User: The target is the CdiI immunity protein domain-containing protein from Yersinia intermedia.

Target sequence: MNKELKLFDDVLYISNAEYIYNVLHSIQKDDRLSDVIDLLDEDLLQIKYLNGSIVDVGWYPSFDESGYFKVMSIRHDDWENPIYSSTLGFSLNQLLEEIKMAISKI

Starting binder: SREEEIIKEVLEDAAKIYEKIKDDEKAKRVLEEFVAKFLEAVKKGELFKNEEKLQYFLKLLNVAKKLMDNPEKAKGILEYIIELLEQ

Model: All structures and binding effects here are predicted by computation, and none is measured.

User: What does L60D do in the binder's third helix?

Model: It is predicted to diminish binding. L60 rests against the target's Y21, and with aspartate the model finds no reliable placement for the binder. A charge is probably costly against that aromatic surface. The starting binder remains the working design.

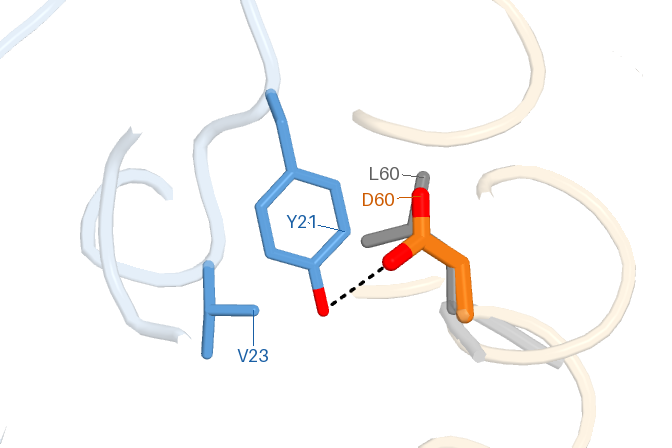
L60D near the target's Y21 and V23, with the old side chain gray, the new one orange and target residues blue. In every panel, a dashed line is a polar contact in that particular model; the text counts only contacts that most of the models share.

User: And E83Q, in the fourth helix?

Model: The prediction is neutral, so E83 stays. It forms a salt bridge with the target's K6, whereas glutamine makes no lasting contact, suggesting that this bridge contributes little.

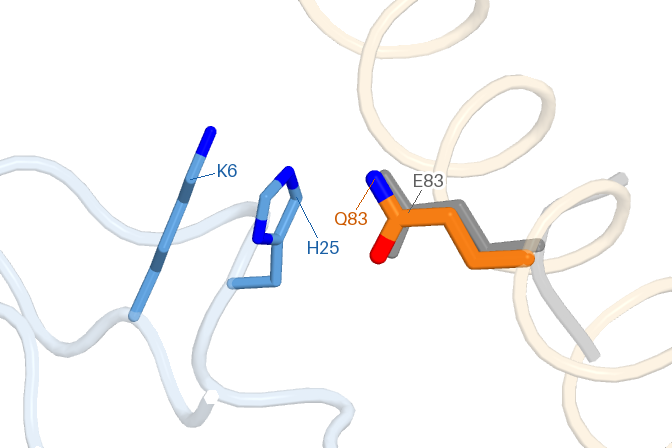
E83Q with the target's K6 and H25.

User: What about K73N, in the same helix?

Model: This mutant is less likely to bind, by the model. K73 pairs with D31 in a target loop. Asparagine is shorter and uncharged, which may explain why no dependable complex emerges.

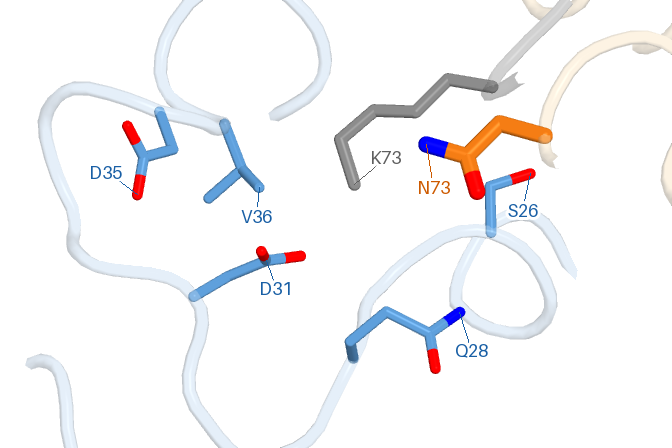
K73N with the target's S26, Q28 and D31.

User: How does Y56W fare, in the third helix?

Model: It is predicted to boost binding greatly and becomes the working design. Tyrosine lies against the target's Y19 and Y21 and hydrogen-bonds to Q46; tryptophan meets Y21 and D43. The binder's K59 and L60 now reach the target's V23, and binder K66 hydrogen-bonds to the backbone of target D38. The larger ring seems to seat the helix better, although K59 loses its salt bridge to D43, and binder L60 and Y80 leave Y21.

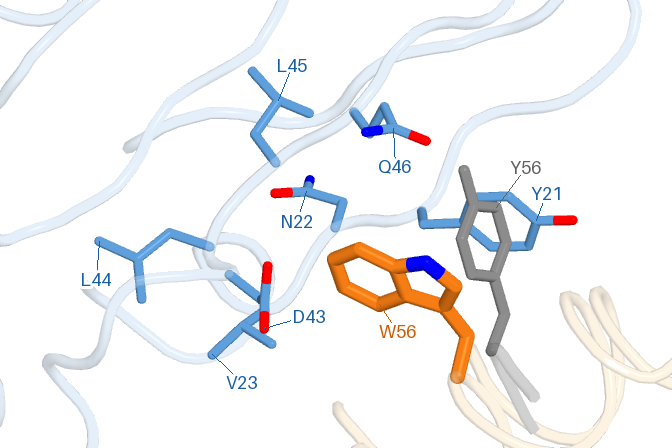
Y56W with the target's Y21, V23, D43 and Q46.

User: What about N50V, in a binder loop?

Model: No real change in binding is predicted, and N50 stays. Asparagine only grazes the target's Y19, and valine finds no steady partner.

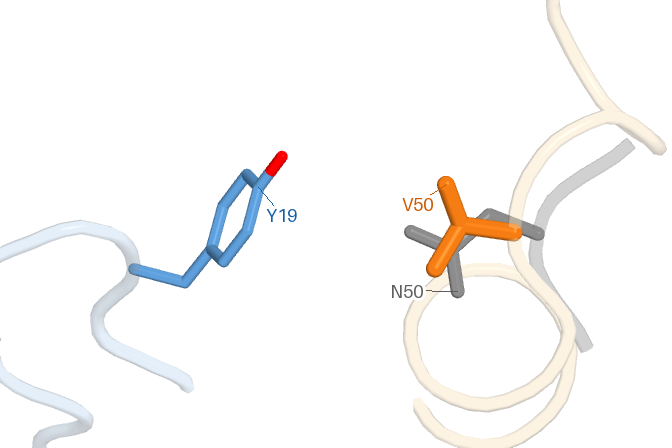
N50V with the target's Y19.

User: And W56Q/L67K/I77L together?

Model: The combination is predicted to be strongly deleterious. In the working design, W56 touches the target's Y21 and D43, L67 touches L39, and I77 touches S26. The mutant cannot be placed with confidence. Losing the large ring is a plausible cause, but this mutant cannot separate the mutations' effects.

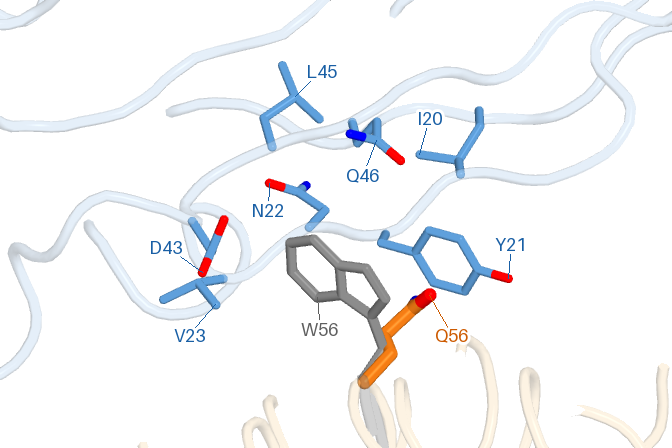
W56Q, overlaid on the earlier pose, with the target's Y21, V23 and D43.

User: What does K73R do?

Model: Binding is predicted to improve, and R73 joins the working design. Like lysine, arginine lies along the target's Q28 and forms a salt bridge with D31, while binder L67 slips from target L39. These contacts do not explain the gain, though arginine's broader charged group may suit this loop.

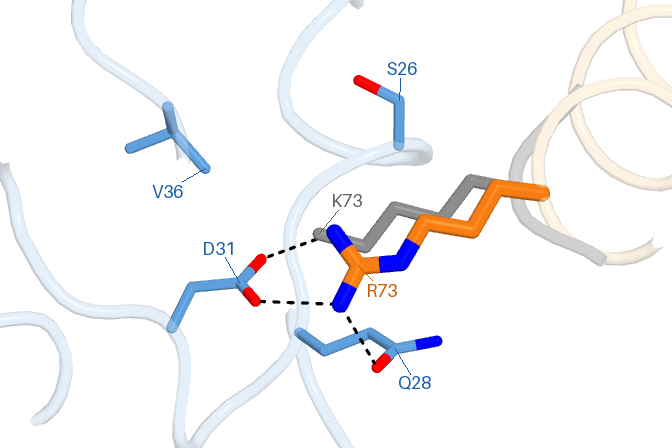
K73R with the target's S26, Q28 and D31.

User: And K66R, in the third helix?

Model: That mutant is much less likely to bind, by the model. Lysine hydrogen-bonds to the target's D38 backbone and leans on L39. Arginine keeps the hydrogen bond and trades L39 for the target's F63 and a salt bridge with D41. However, binder K59, L60 and V63 all lose the target's V23, and that nonpolar contact probably matters more than the new polar ones.

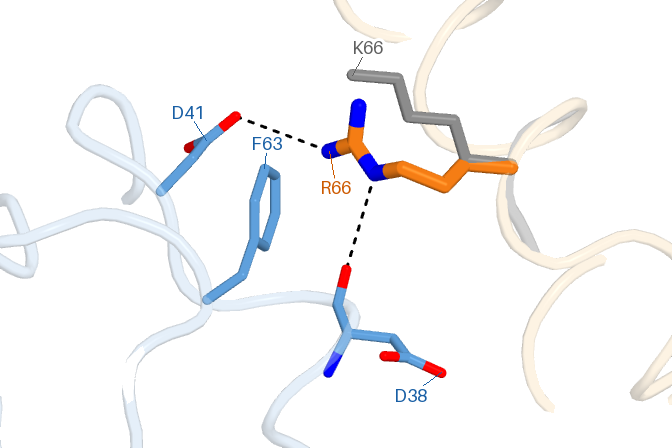
K66R, with the old binder overlaid on the new pose, beside the target's D38, D41 and F63.

User: What happens with W56Y?

Model: A large drop in binding is predicted. W56 now spans the target's Y21, D43, L44 and Q46. Tyrosine returns to Y19 and Y21 and hydrogen-bonds to Q46, while binder K66 loses target D38 and L39. That hydrogen bond appears a poor substitute for tryptophan's breadth.

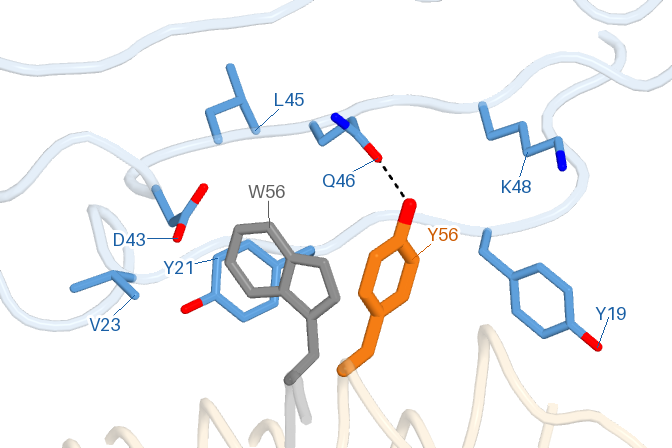
W56Y with the target's Y19, Y21, D43 and Q46.

User: And W56M?

Model: It is predicted to diminish binding sharply. Methionine reaches the target's Y19 and Y21, but not D43, L44 or Q46. The binder shifts, pulling its K59 and L60 off target V23 and bringing its E52 near the like-charged target E18. Being hydrophobic is apparently not enough here.

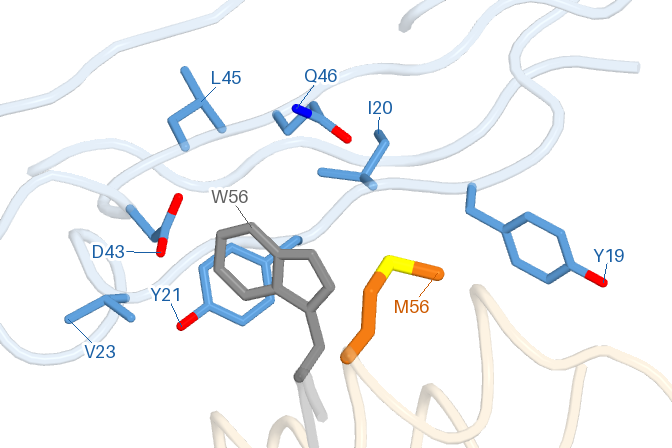
W56M with the target's Y19, Y21, V23 and D43.

User: What about E52D/L60I/R73G?

Model: The model rates this mutant far less likely to bind and gives it no trustworthy position. Beforehand, E52 meets the target's Y21 and K48, L60 meets V23, and R73 meets Q28 and D31. Glycine cannot keep the D31 salt bridge, but the other mutations may share the blame.

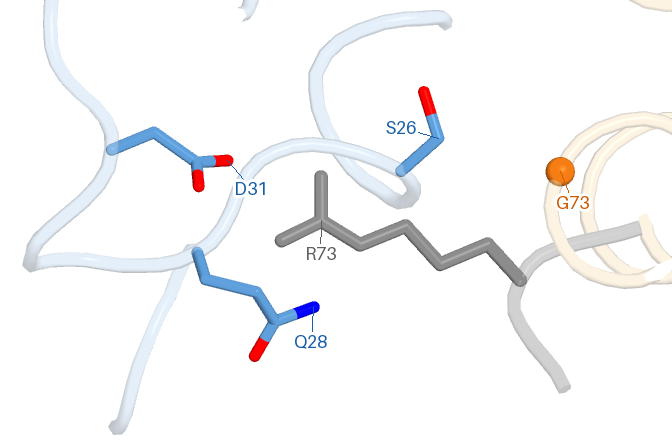
R73G with the target's S26, Q28 and D31.

User: And N50G/E52L/K53F, around the start of the third helix?

Model: Together they are predicted to be beneficial, and all enter the working design. L52 gives up glutamate's salt bridge with the target's K48 and covers Y19 as well as Y21. F53 sits against Y21, which lysine only brushed, and binder W56 gains target L45. G50 makes no stable contact. Nonpolar cover for these strand tyrosines plausibly helps, though no single mutation can take the credit.

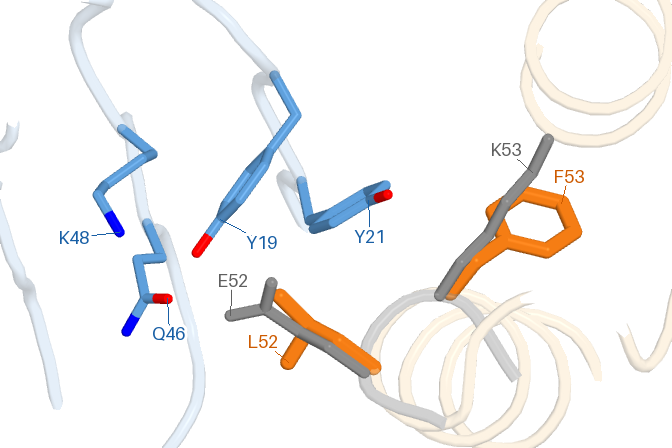
E52L and K53F with the target's Y19, Y21 and K48.

User: How does K66N/R73E/E83D fare?

Model: It is predicted to weaken binding severely, leaving no credible complex. K66 holds the target's D38 and L39. R73 now hydrogen-bonds to the target's S26 backbone besides meeting Q28 and D31, while E83 has no regular partner. Removing positive charges beside an acidic surface is a likely cause, but the individual effects are unresolved.

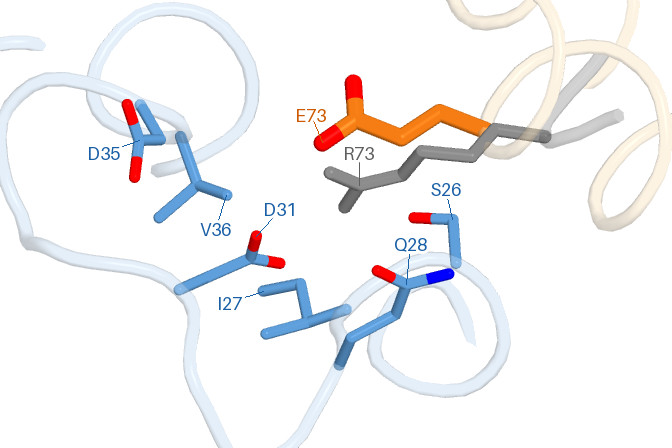
R73E, overlaid on the earlier pose, with the target's S26, Q28 and D31.

User: What about L67F, in the third helix?

Model: The predicted effect is deleterious. Leucine only skims the target's S26 and L39, whereas phenylalanine presses against L39. The contacts do not account for the decline.

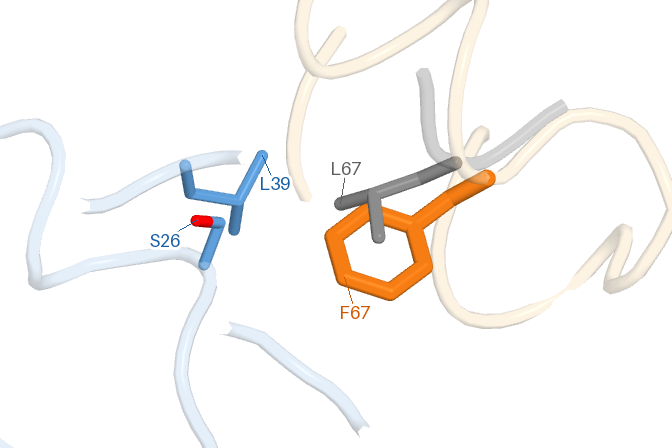
L67F with the target's S26 and L39.

User: And L67T?

Model: This is predicted to diminish binding greatly. Threonine also meets the target's L39, but binder R73 loses target Q28 and binder L84 loses target Y21. With both replacements faring worse, leucine's shape may help position the binder's helices.

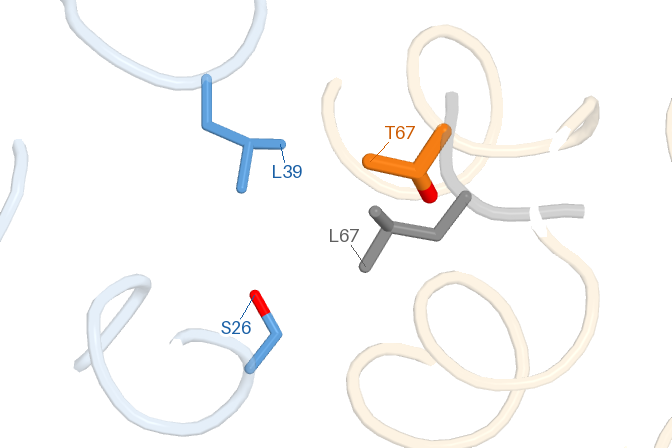
L67T with the target's S26 and L39.

User: What does R73E do alone?

Model: By the model, it makes binding much less likely, with no convincing arrangement of the complex. Glutamate probably repels the target's D31, and its side chain cannot donate arginine's hydrogen bond to the S26 backbone.

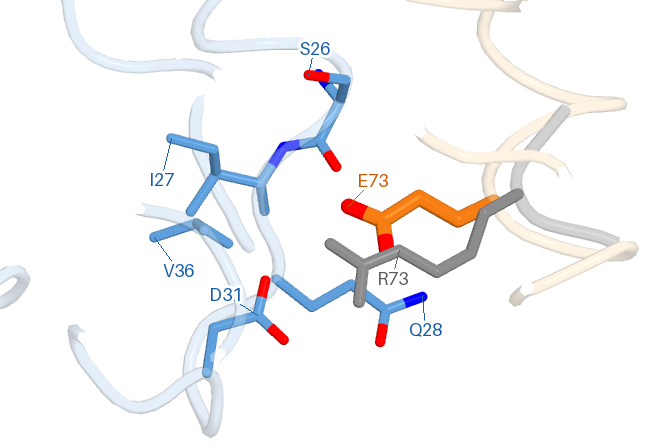
R73E, overlaid on the earlier pose, beside the target's S26, Q28 and D31.

User: And R73D?

Model: It too is predicted to be strongly deleterious, and the binder's placement is again uncertain. Aspartate brings the same negative charge toward the target's D31, with less length to lie along Q28.

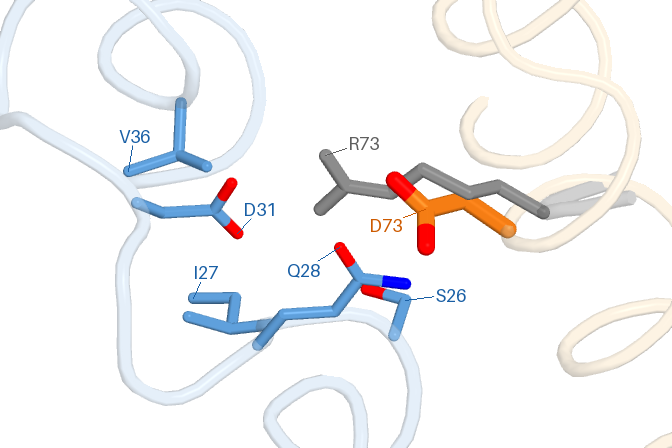
R73D, overlaid on the earlier pose, with the target's S26, Q28 and D31.

User: Which design is best overall?

Model: The working design, carrying N50G/E52L/K53F/Y56W/K73R. It is predicted to bind far better than the start, with a confidently modelled interface.

Final binder: SREEEIIKEVLEDAAKIYEKIKDDEKAKRVLEEFVAKFLEAVKKGELFKGELFLQWFLKLLNVAKKLMDNPERAKGILEYIIELLEQ

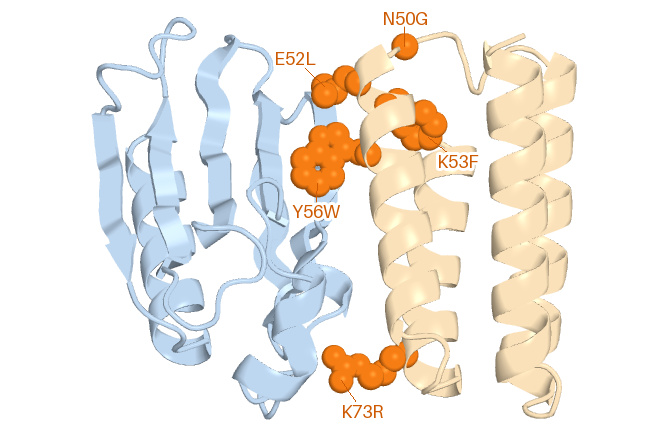
The final complex, with the target pale blue, the binder pale orange and side chains that differ from the start as orange spheres.

User: What does this target want from a binder?

Model: The predictions favor nonpolar cover over the target's Y19, Y21 and V23. Tryptophan at binder position 56 is central, reaching from Y21 and V23 to D43, L44 and L45. Around it, binder L52, F53 and L84 cover the tyrosines, L60 and V63 cover V23, and Y80 hydrogen-bonds to the backbone of target I20 and N22.

Beside that patch, they favor positive side chains facing the target's aspartates: binder K59 at D41, lysine at 66 by the D38 backbone, and arginine at 73 for D31 and the S26 backbone. Leucine is preferred at binder position 67, while the single changes at 50 and 83 make little difference.

They disfavor smaller side chains at binder position 56, aspartate at 60, arginine at 66, phenylalanine or threonine at 67, and acidic or short neutral residues at 73. An added salt bridge appears not to repay lost contact with the target's V23.